The site on this target is a helical surface of mixed character. Small apolar side chains form shallow greasy patches, while acids, arginines and amides crowd around them. A binder has to bury enough hydrophobic surface to hold on, yet answer each nearby charge with an opposite one. The target is a *Micromonospora* sigma factor, one of the proteins that direct bacterial RNA polymerase to promoters, and the sequence may cover a single domain of it. The binder is a nanobody, numbered sequentially along its chain.

Target, sigma factor: MDEDERARLAEFVGSRTPALMRVAYLLTGDRNAAEDLFQSALARTIPKWETIRHADPEGYLRVVMYREQISWWRRLHGGSATDAAPR

Starting binder, nanobody: QVQLVESGGGLVQAGGSLRLSCAASGRTIELFFMAWFRQAPGKEREFVAAVGIANITDYADSVKGRFTISRDNAKNTVFLQMNSLKPEDTAVYYCAANKGASRRRTQSAYDYWGQGTQVTVSS

Structure prediction before any mutation:
């Protein structure tokens, strides 16, 4: 990622944090967990920024946050009595 | 790579104030999660404060309301304003940085560390 692209990413993050943090809070129900979720999703976005900035970077981040929160819930519930194939 | 150098430590009387600085070089810090940790003699290194990429701040309960973390990306520097200092705040203070790990309060989440600056608060 070159210097111009890094600056564009930083500007995007600065402007969209309020909206994205609201989404993270809705997903987690806890302010600290929401901040962790948002930061984790942002870290996954950095390597892909050159591609996604031309489409819908805010939508991409929302999807990443959703997927990571689902993965977190699966780790919490792994080994449950319903772990067998559904019927 | 990023190098971090702390400054601004010293000896101060209880109730006094100090401002610590953490100058970064090698890379700009606007996409780093930045934090301060401290270590008193004979104790484990503990979290003090953090500031995220979007200026979201977090503080240990023991310093909340007394300390303020901030960043100045133009100067590539992070600050810790410490007010109402107590003898219990005596420690070596470390600046730390990482590019996006969660767990802002955990020292293993941080990839880069400064050498530390001593803060001594006399009663």
């Amino acid at each position: 990622m070159d210097e111009d692209e890094r600056a564009r990413l930083a500007e995007f993050v600065g402007s969209r944090t309020p909206a994205l943090m609201r989404v993270a809070y809705l997903l987690t129900g806890d302010r600290n967990a929401a901040e962790d979720l948002f930061q984790s999703a942002l870290a996954r976005t950095i390597p892909k920024w050159e591609t996604i900035r031309h489409a819908d970077p805010e939508g991409y981040l929302r999807v990443v946050m959703y997927r990571e929160q689902i993965s977190w819930w699966r780790r919490l519930h792994g080994g449950s009595a319903t772990d067998a194939a559904p019927r | 790579q990023v190098q971090l150098v702390e400054s601004g430590g010293g000896l101060v009387q209880a109730g006094g104030s100090l401002r610590l600085s953490c100058a970064a070089s090698g890379r700009t810090i606007e996409l780093f999660f930045m934090a301060w940790f401290r270590q008193a003699p004979g104790k484990e290194r503990e979290f003090v404060a953090a500031v995220g990429i979007a200026n979201i701040t977090d503080y240990a309960d023991s310093v909340k309301g007394r300390f303020t973390i901030s960043r100045d990306n133009a100067k590539n520097t992070v600050f810790l304003q410490m007010n109402s200092l107590k003898p219990e705040d005596t420690a070596v203070y470390y600046c730390a940085a990482n590019k996006g790990a969660s767990r802002r309060r955990t020292q293993s989440a941080y990839d880069y560390w400064g050498q530390g600056t001593q803060v001594t608060v006399s009663s």

Every structure and outcome here comes from computer prediction, not measurement, and real binding may differ.

In the starting model, the binder's L31 (CDR1) lies against the target's R6, L9 and A10, F33 (CDR1) covers Q39, and I56 (CDR2) rests on E35. R104 (CDR3) forms a salt bridge with E35 and D36. R27 (CDR1) sits awkwardly near R6, another positive charge. This design is the first current lead.

## Round 1: T57→Q in CDR2

The T57→Q variant's engagement with the target likely remains steady, so the current lead is kept. T57 sits at the edge of the CDR2 contact, just grazing the target's E35. Q57 makes an equally slight contact with R31 instead. One uncharged polar side chain replaces another, which probably leaves little to gain or lose.

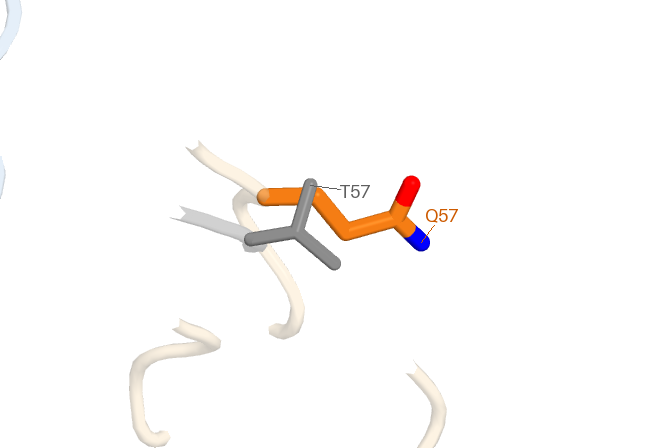
T57→Q, with the old side chain in gray and the new one in orange; no target residue, which would be blue, is close enough to be drawn. Each close-up shows one of several predicted models, with close polar atoms joined by dashes; a bond that most other predictions lack is treated as absent in the text.

## Round 2: G100→S in CDR3

Given G100→S, the model would expect binding that is unaltered, and the lead stands. G100 lies lightly against the target's Q39 and A43. The model does not place S100 reliably, so its contacts cannot be read. A small polar side chain in place of none is a modest change, which may be why little happens.

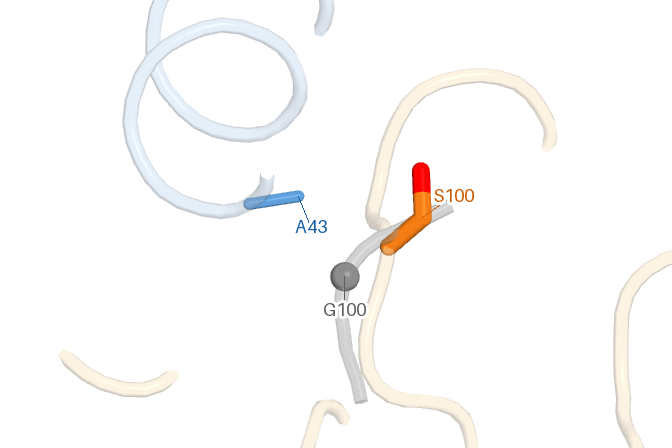
G100→S near the target's A43, with the variant laid onto the earlier design's pose.

## Round 3: A54→Q in CDR2 with G100→Y in CDR3

Predicted binding verdict, A54→Q and G100→Y in the binder: worsened. The lead is retained. A54 had slight contact with the target's V13 and T17, and G100 with Q39 and A43. Neither replacement settles into a trustworthy position. A longer polar side chain at 54 may suit the neighborhood of V13 poorly, but the mutations came together, and the loss cannot be divided between them.

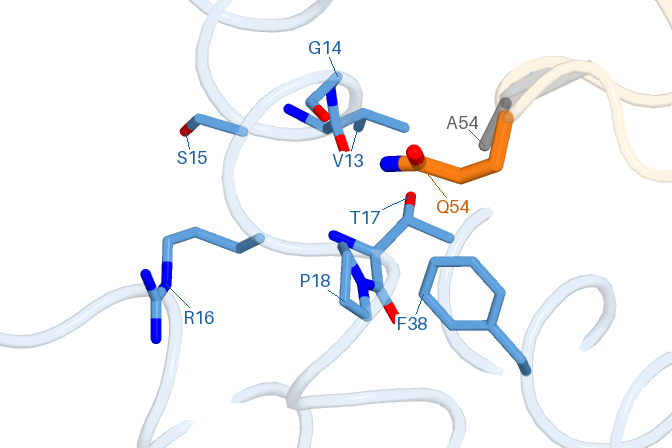
A54→Q near the target's V13, T17 and F38, with the variant laid onto the earlier design's pose.

## Round 4: R104→L in CDR3

Incorporating R104→L will, by prediction, reduce affinity, so the lead does not change. R104 forms a salt bridge with the target's E35 and D36. Leucine is apolar and cannot, and the model finds no dependable placement for it. The likely reason for the loss is that two acids are left without their positive partner.

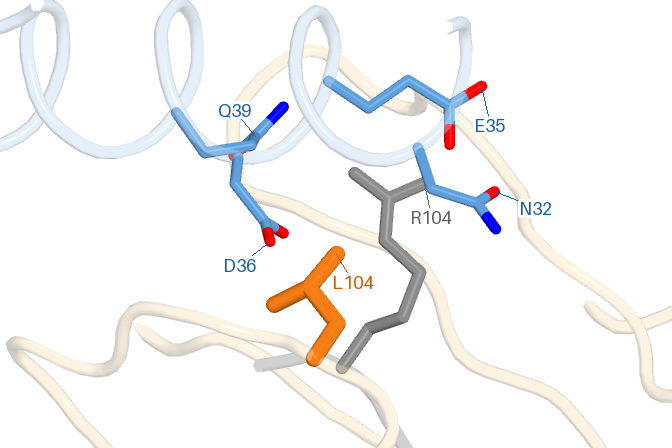
R104→L beside the target's N32, E35, D36 and Q39.

## Round 5: S102→G in CDR3

From what the model says, S102→G likely enhances binding, and the variant becomes the current lead. Residue 102 grazes the target's D36 both before and after, so its own contact explains nothing. Elsewhere, L31 now also reaches V13. Removing the side chain may let the loop settle more comfortably, though the contacts do not prove it.

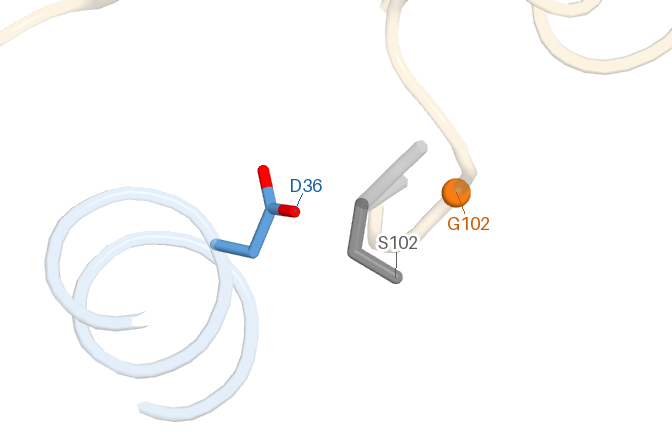
S102→G near the target's D36.

## Round 6: E30→I in CDR1

Computationally, the binder carrying E30→I bound comparably to the running best, and the lead is unchanged. E30 lies against the target's A10; I30 covers L9 as well. The whole pose shifts. L31 trades L9 and V13 for L42 and I46, K99 gains a backbone hydrogen bond to Q39, and R27 moves away from R6. The extra apolar contact at 30 is probably offset by this rearrangement.

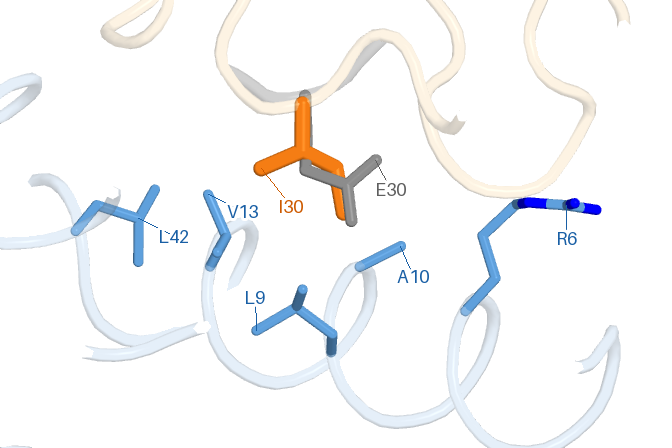
E30→I near the target's R6, L9, A10, V13 and L42, with the old binder laid onto the new pose.

## Round 7: F33→G in CDR1 with I56→G in CDR2

The engagement of the F33→G, I56→G variant with the target likely fades, and the lead is kept. In the current lead, F33 covers the target's E35, D36 and Q39. I56 lies on R31 and E35, and its backbone hydrogen-bonds to E35. Neither glycine is placed with confidence. Losing two apolar side chains at once probably strips away useful contact surface, but this round cannot say which loss matters.

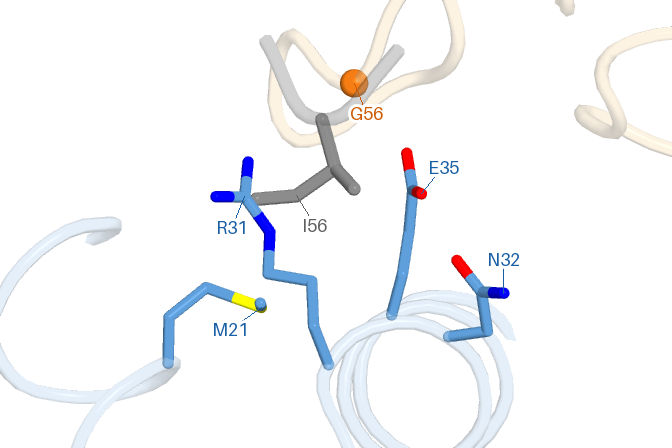
I56→G beside the target's M21, R31, N32 and E35.

## Round 8: G102→A in CDR3

Given G102→A, the model would expect binding that is diminished, so G102 stays in the lead. Both residues only skim the target's D36. Meanwhile L31 gives up V13 and picks up I46. Serine was also less favored than glycine here, so even a small side chain at 102 may be unwelcome, although its direct contact does not show why.

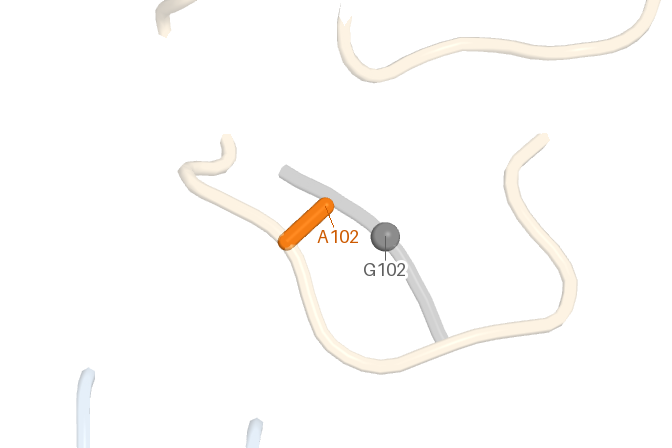
G102→A, with no target residue close enough to be drawn.

## Round 9: G100→D in CDR3

Predicted binding verdict, G100→D in the binder: much worsened. The lead remains as it was. G100 touches the target's Q39 and A43 lightly, and D100 has no reliable placement. Aspartate brings a negative charge to a site that already holds the acids E35 and D36, so repulsion is a plausible cause.

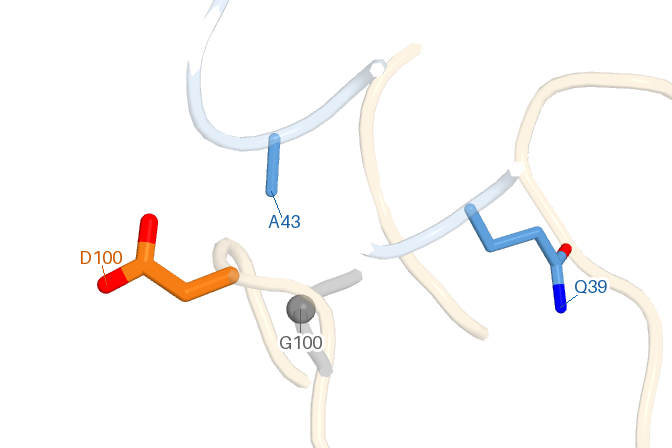
G100→D near the target's Q39 and A43.

## Round 10: F33→S in CDR1

Incorporating F33→S will, the model predicts, boost affinity, and this variant is the new current lead. F33 spreads over the target's E35, D36 and Q39. S33 instead hydrogen-bonds to Q39, perhaps a better match for that polar side chain. Around it, R103 takes over the salt bridge to E35 from R104 and hydrogen-bonds to N32, while R104 lets go of N32. L31 also reaches I46.

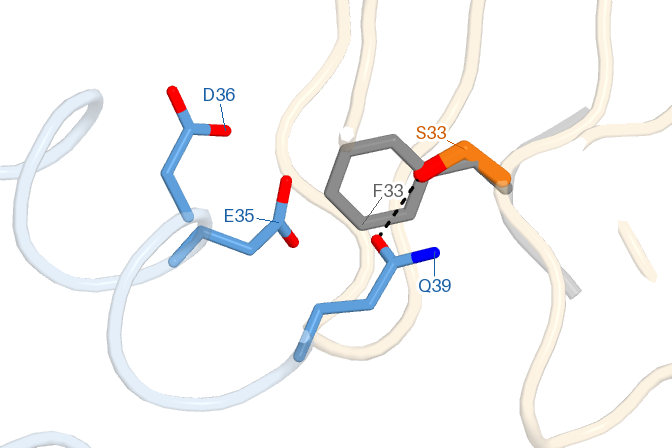
F33→S beside the target's E35, D36 and Q39.

## Round 11: A101→L in CDR3

From what the model says, A101→L likely diminishes binding, and the lead is retained. A101 brushes the target's D36 and Q39. L101 finds apolar company in L42 and A43, and its backbone hydrogen-bonds to Q39. R27 also pairs with E3, and L31 gains A10. Against this, S33 loses its hydrogen bond to Q39, I53 loses a backbone one to E35, and L31 leaves I46. The bulkier side chain probably makes its local contacts at its neighbors' expense.

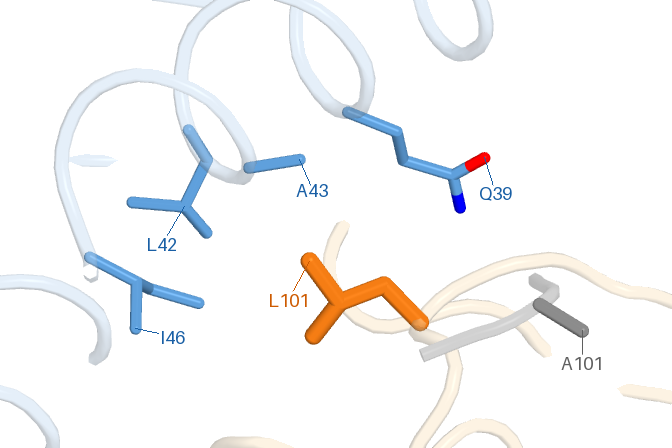
A101→L near the target's Q39, L42, A43 and I46, with the old binder laid onto the new pose.

## Round 12: E30→I in CDR1, on the newer lead

Computationally, the binder carrying E30→I bound comparably to the running best, so E30 remains. As before, isoleucine widens the apolar contact, from the target's A10 alone to L9, A10 and V13. This time N98 loses its backbone hydrogen bond to Q39. The gain and the loss may roughly cancel.

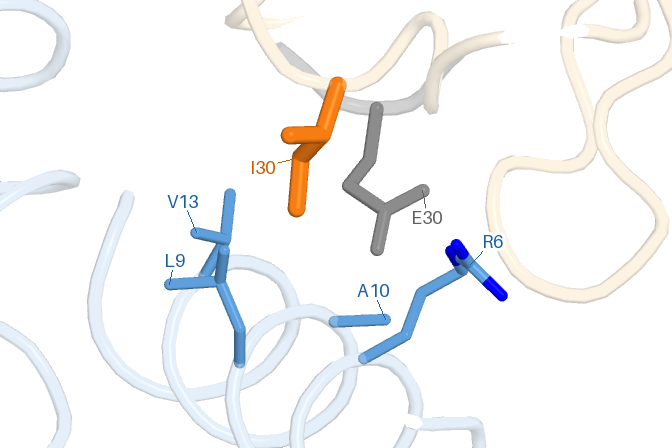
E30→I beside the target's R6, L9, A10 and V13.

## Round 13: S33→L in CDR1 with I56→Y in CDR2

The engagement of the S33→L, I56→Y variant with the target likely fades, and the lead holds. S33's hydrogen bond to the target's Q39 gives way to a faint touch from L33, which has no polar group to offer. Y56 keeps I56's contacts with R31 and E35, including the backbone hydrogen bond to E35, and adds M21. R104 takes back the E35 salt bridge from R103, and L31 loses I46. The lost polar match at 33 may contribute, but the mutations were not tested apart.

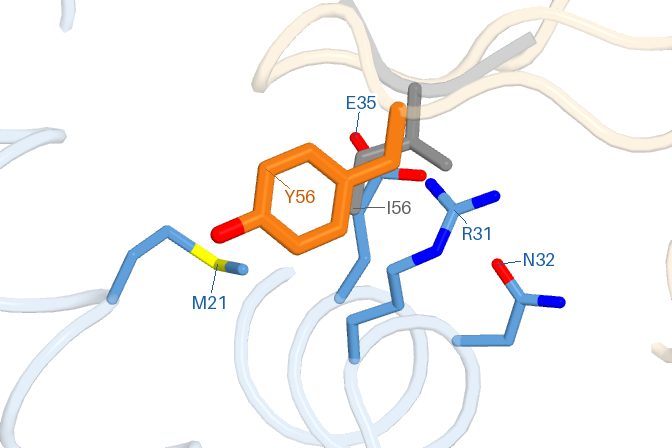
I56→Y beside the target's M21, R31, N32 and E35.

## Round 14: I56→V in CDR2

Given I56→V, the model would expect binding that is improved, and the variant becomes the current lead. V56 keeps the contacts with the target's R31 and E35, retains the backbone hydrogen bond to E35, and adds N32. R103 now hydrogen-bonds to the backbone of N32, while N98 loses its backbone bond to Q39 and R104 its salt bridge with D36. A slightly smaller apolar side chain may simply fit better.

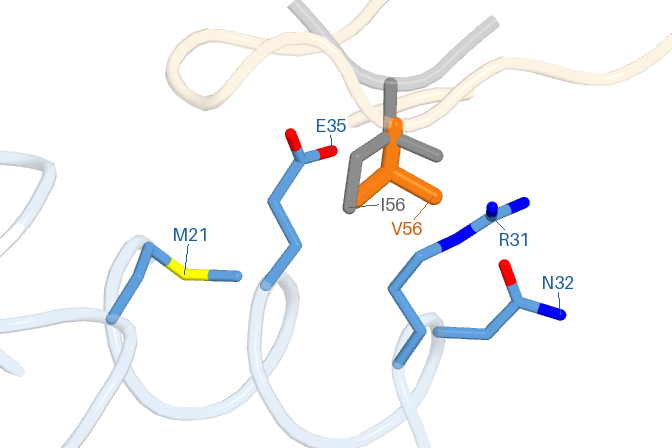
I56→V beside the target's M21, R31, N32 and E35.

## Round 15: L31→P in CDR1

Predicted binding verdict, L31→P in the binder: far worse. L31 therefore stays in the lead, where it rests on the target's L9 and V13. P31 has no position the model can commit to. Proline is smaller and more rigid than leucine, so it probably cannot fill the same apolar patch.

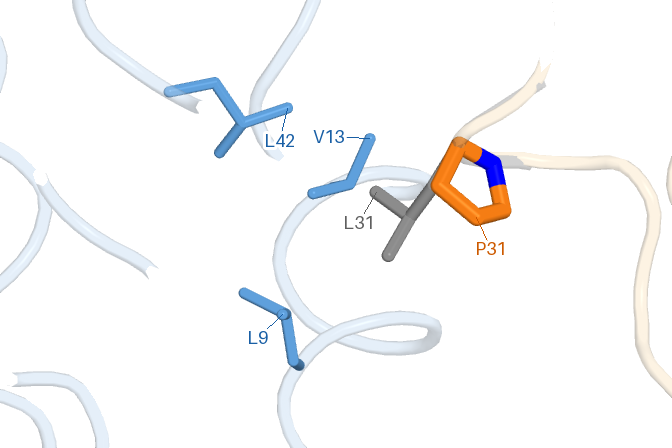
L31→P near the target's L9, V13 and L42, with the variant laid onto the earlier design's pose.

## Round 16: G100→D in CDR3, on the newer lead

Incorporating G100→D will, by prediction, reduce affinity, and the lead is unchanged. Residue 100 meets the target's Q39 only faintly either way. K99 gains a backbone hydrogen bond to Q39, and R104 engages N32 and E35. However, A54 and the backbone of N55 both lose E35, and R103 loses the backbone of N32. An added negative charge near the target's acids again seems a likely cause.

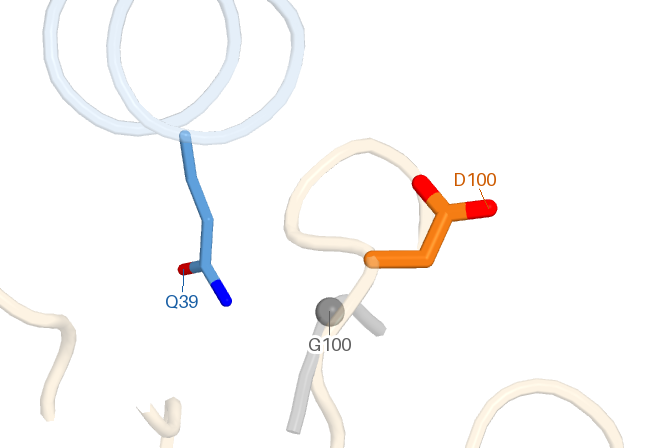
G100→D beside the target's Q39.

## Round 17: T106→P in CDR3

From what the model says, T106→P likely diminishes binding, and by a wide margin; the lead is kept. Neither residue has a lasting contact with the target, and the one change seen is a gain, a backbone hydrogen bond from A101 to Q39. The contacts therefore do not explain the loss. Proline's rigidity may disturb the shape of the loop.

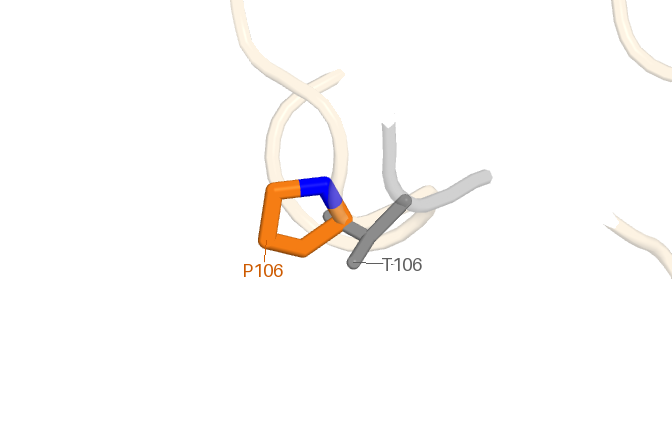
T106→P, with no target residue close enough to be drawn.

## Round 18: F32→Y in CDR1 with G100→W in CDR3

Computationally, the binder carrying F32→Y and G100→W bound favorably compared with the running best, and it becomes the lead. F32 had no stable contact; Y32 lies against the target's R6. G100 only grazed Q39, whereas W100 covers I46. R27 now pairs with E3, the backbone of T28 hydrogen-bonds to R6, and L31 also meets R6. Added aromatic surface probably helps, but the two mutations cannot be credited separately.

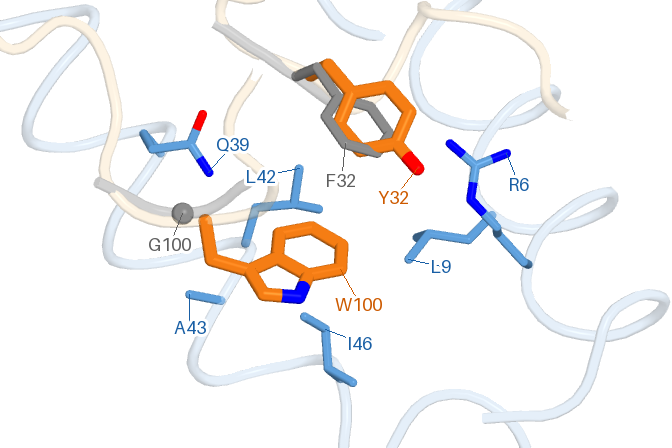
F32→Y and G100→W near the target's R6, L9, Q39, L42, A43 and I46.

## The design that emerges

The last lead is the best of the series, predicted to be far better than the start. It carries F32→Y, F33→S, I56→V, G100→W and S102→G.

Final binder, nanobody: QVQLVESGGGLVQAGGSLRLSCAASGRTIELYSMAWFRQAPGKEREFVAAVGIANVTDYADSVKGRFTISRDNAKNTVFLQMNSLKPEDTAVYYCAANKWAGRRRTQSAYDYWGQGTQVTVSS

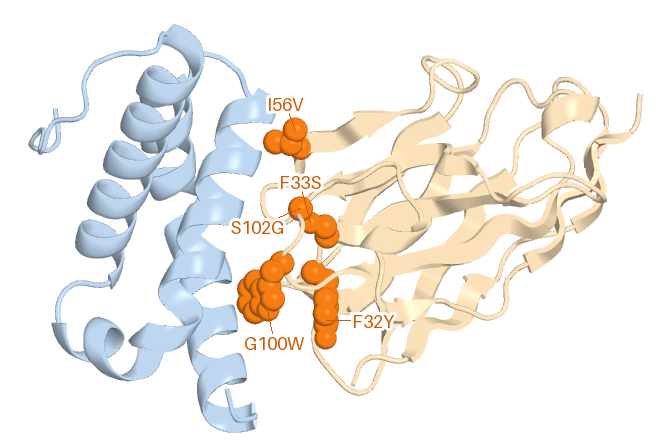
The whole final complex, with the target in pale blue, the binder in pale orange, and the side chains that differ from the start as orange spheres.

## What this target wants from a binder

The predictions favor an apolar anchor at binder position 31. Leucine there lies against the target's R6, L9, A10 and V13, and proline is strongly disfavored. Position 30 is tolerant, since glutamate and isoleucine perform alike.

Position 56 favors a compact, branched apolar residue over R31, N32 and E35, with valine ahead of isoleucine. Glycine and tyrosine fared worse there, but only alongside changes at 33. At 33 itself, serine is preferred to phenylalanine, in keeping with the polar Q39 it faces.

The target's acids call for positive charge from CDR3. In the final model R103 pairs with E35 and D36, and replacing R104 with leucine in the starting design was costly. R27 still sits near R6, but pairing with E3 gives its charge a partner.

Position 100 disfavors aspartate, tried twice. Serine there is neutral. Tryptophan appears in the best design and tyrosine in a poorer one, each with a second mutation, so the value of an aromatic here remains open, as does tyrosine's at 32. Glycine is preferred at 102 over serine and alanine. Leucine at 101 and proline at 106 are best avoided, the latter a reminder that a residue without target contacts can still matter.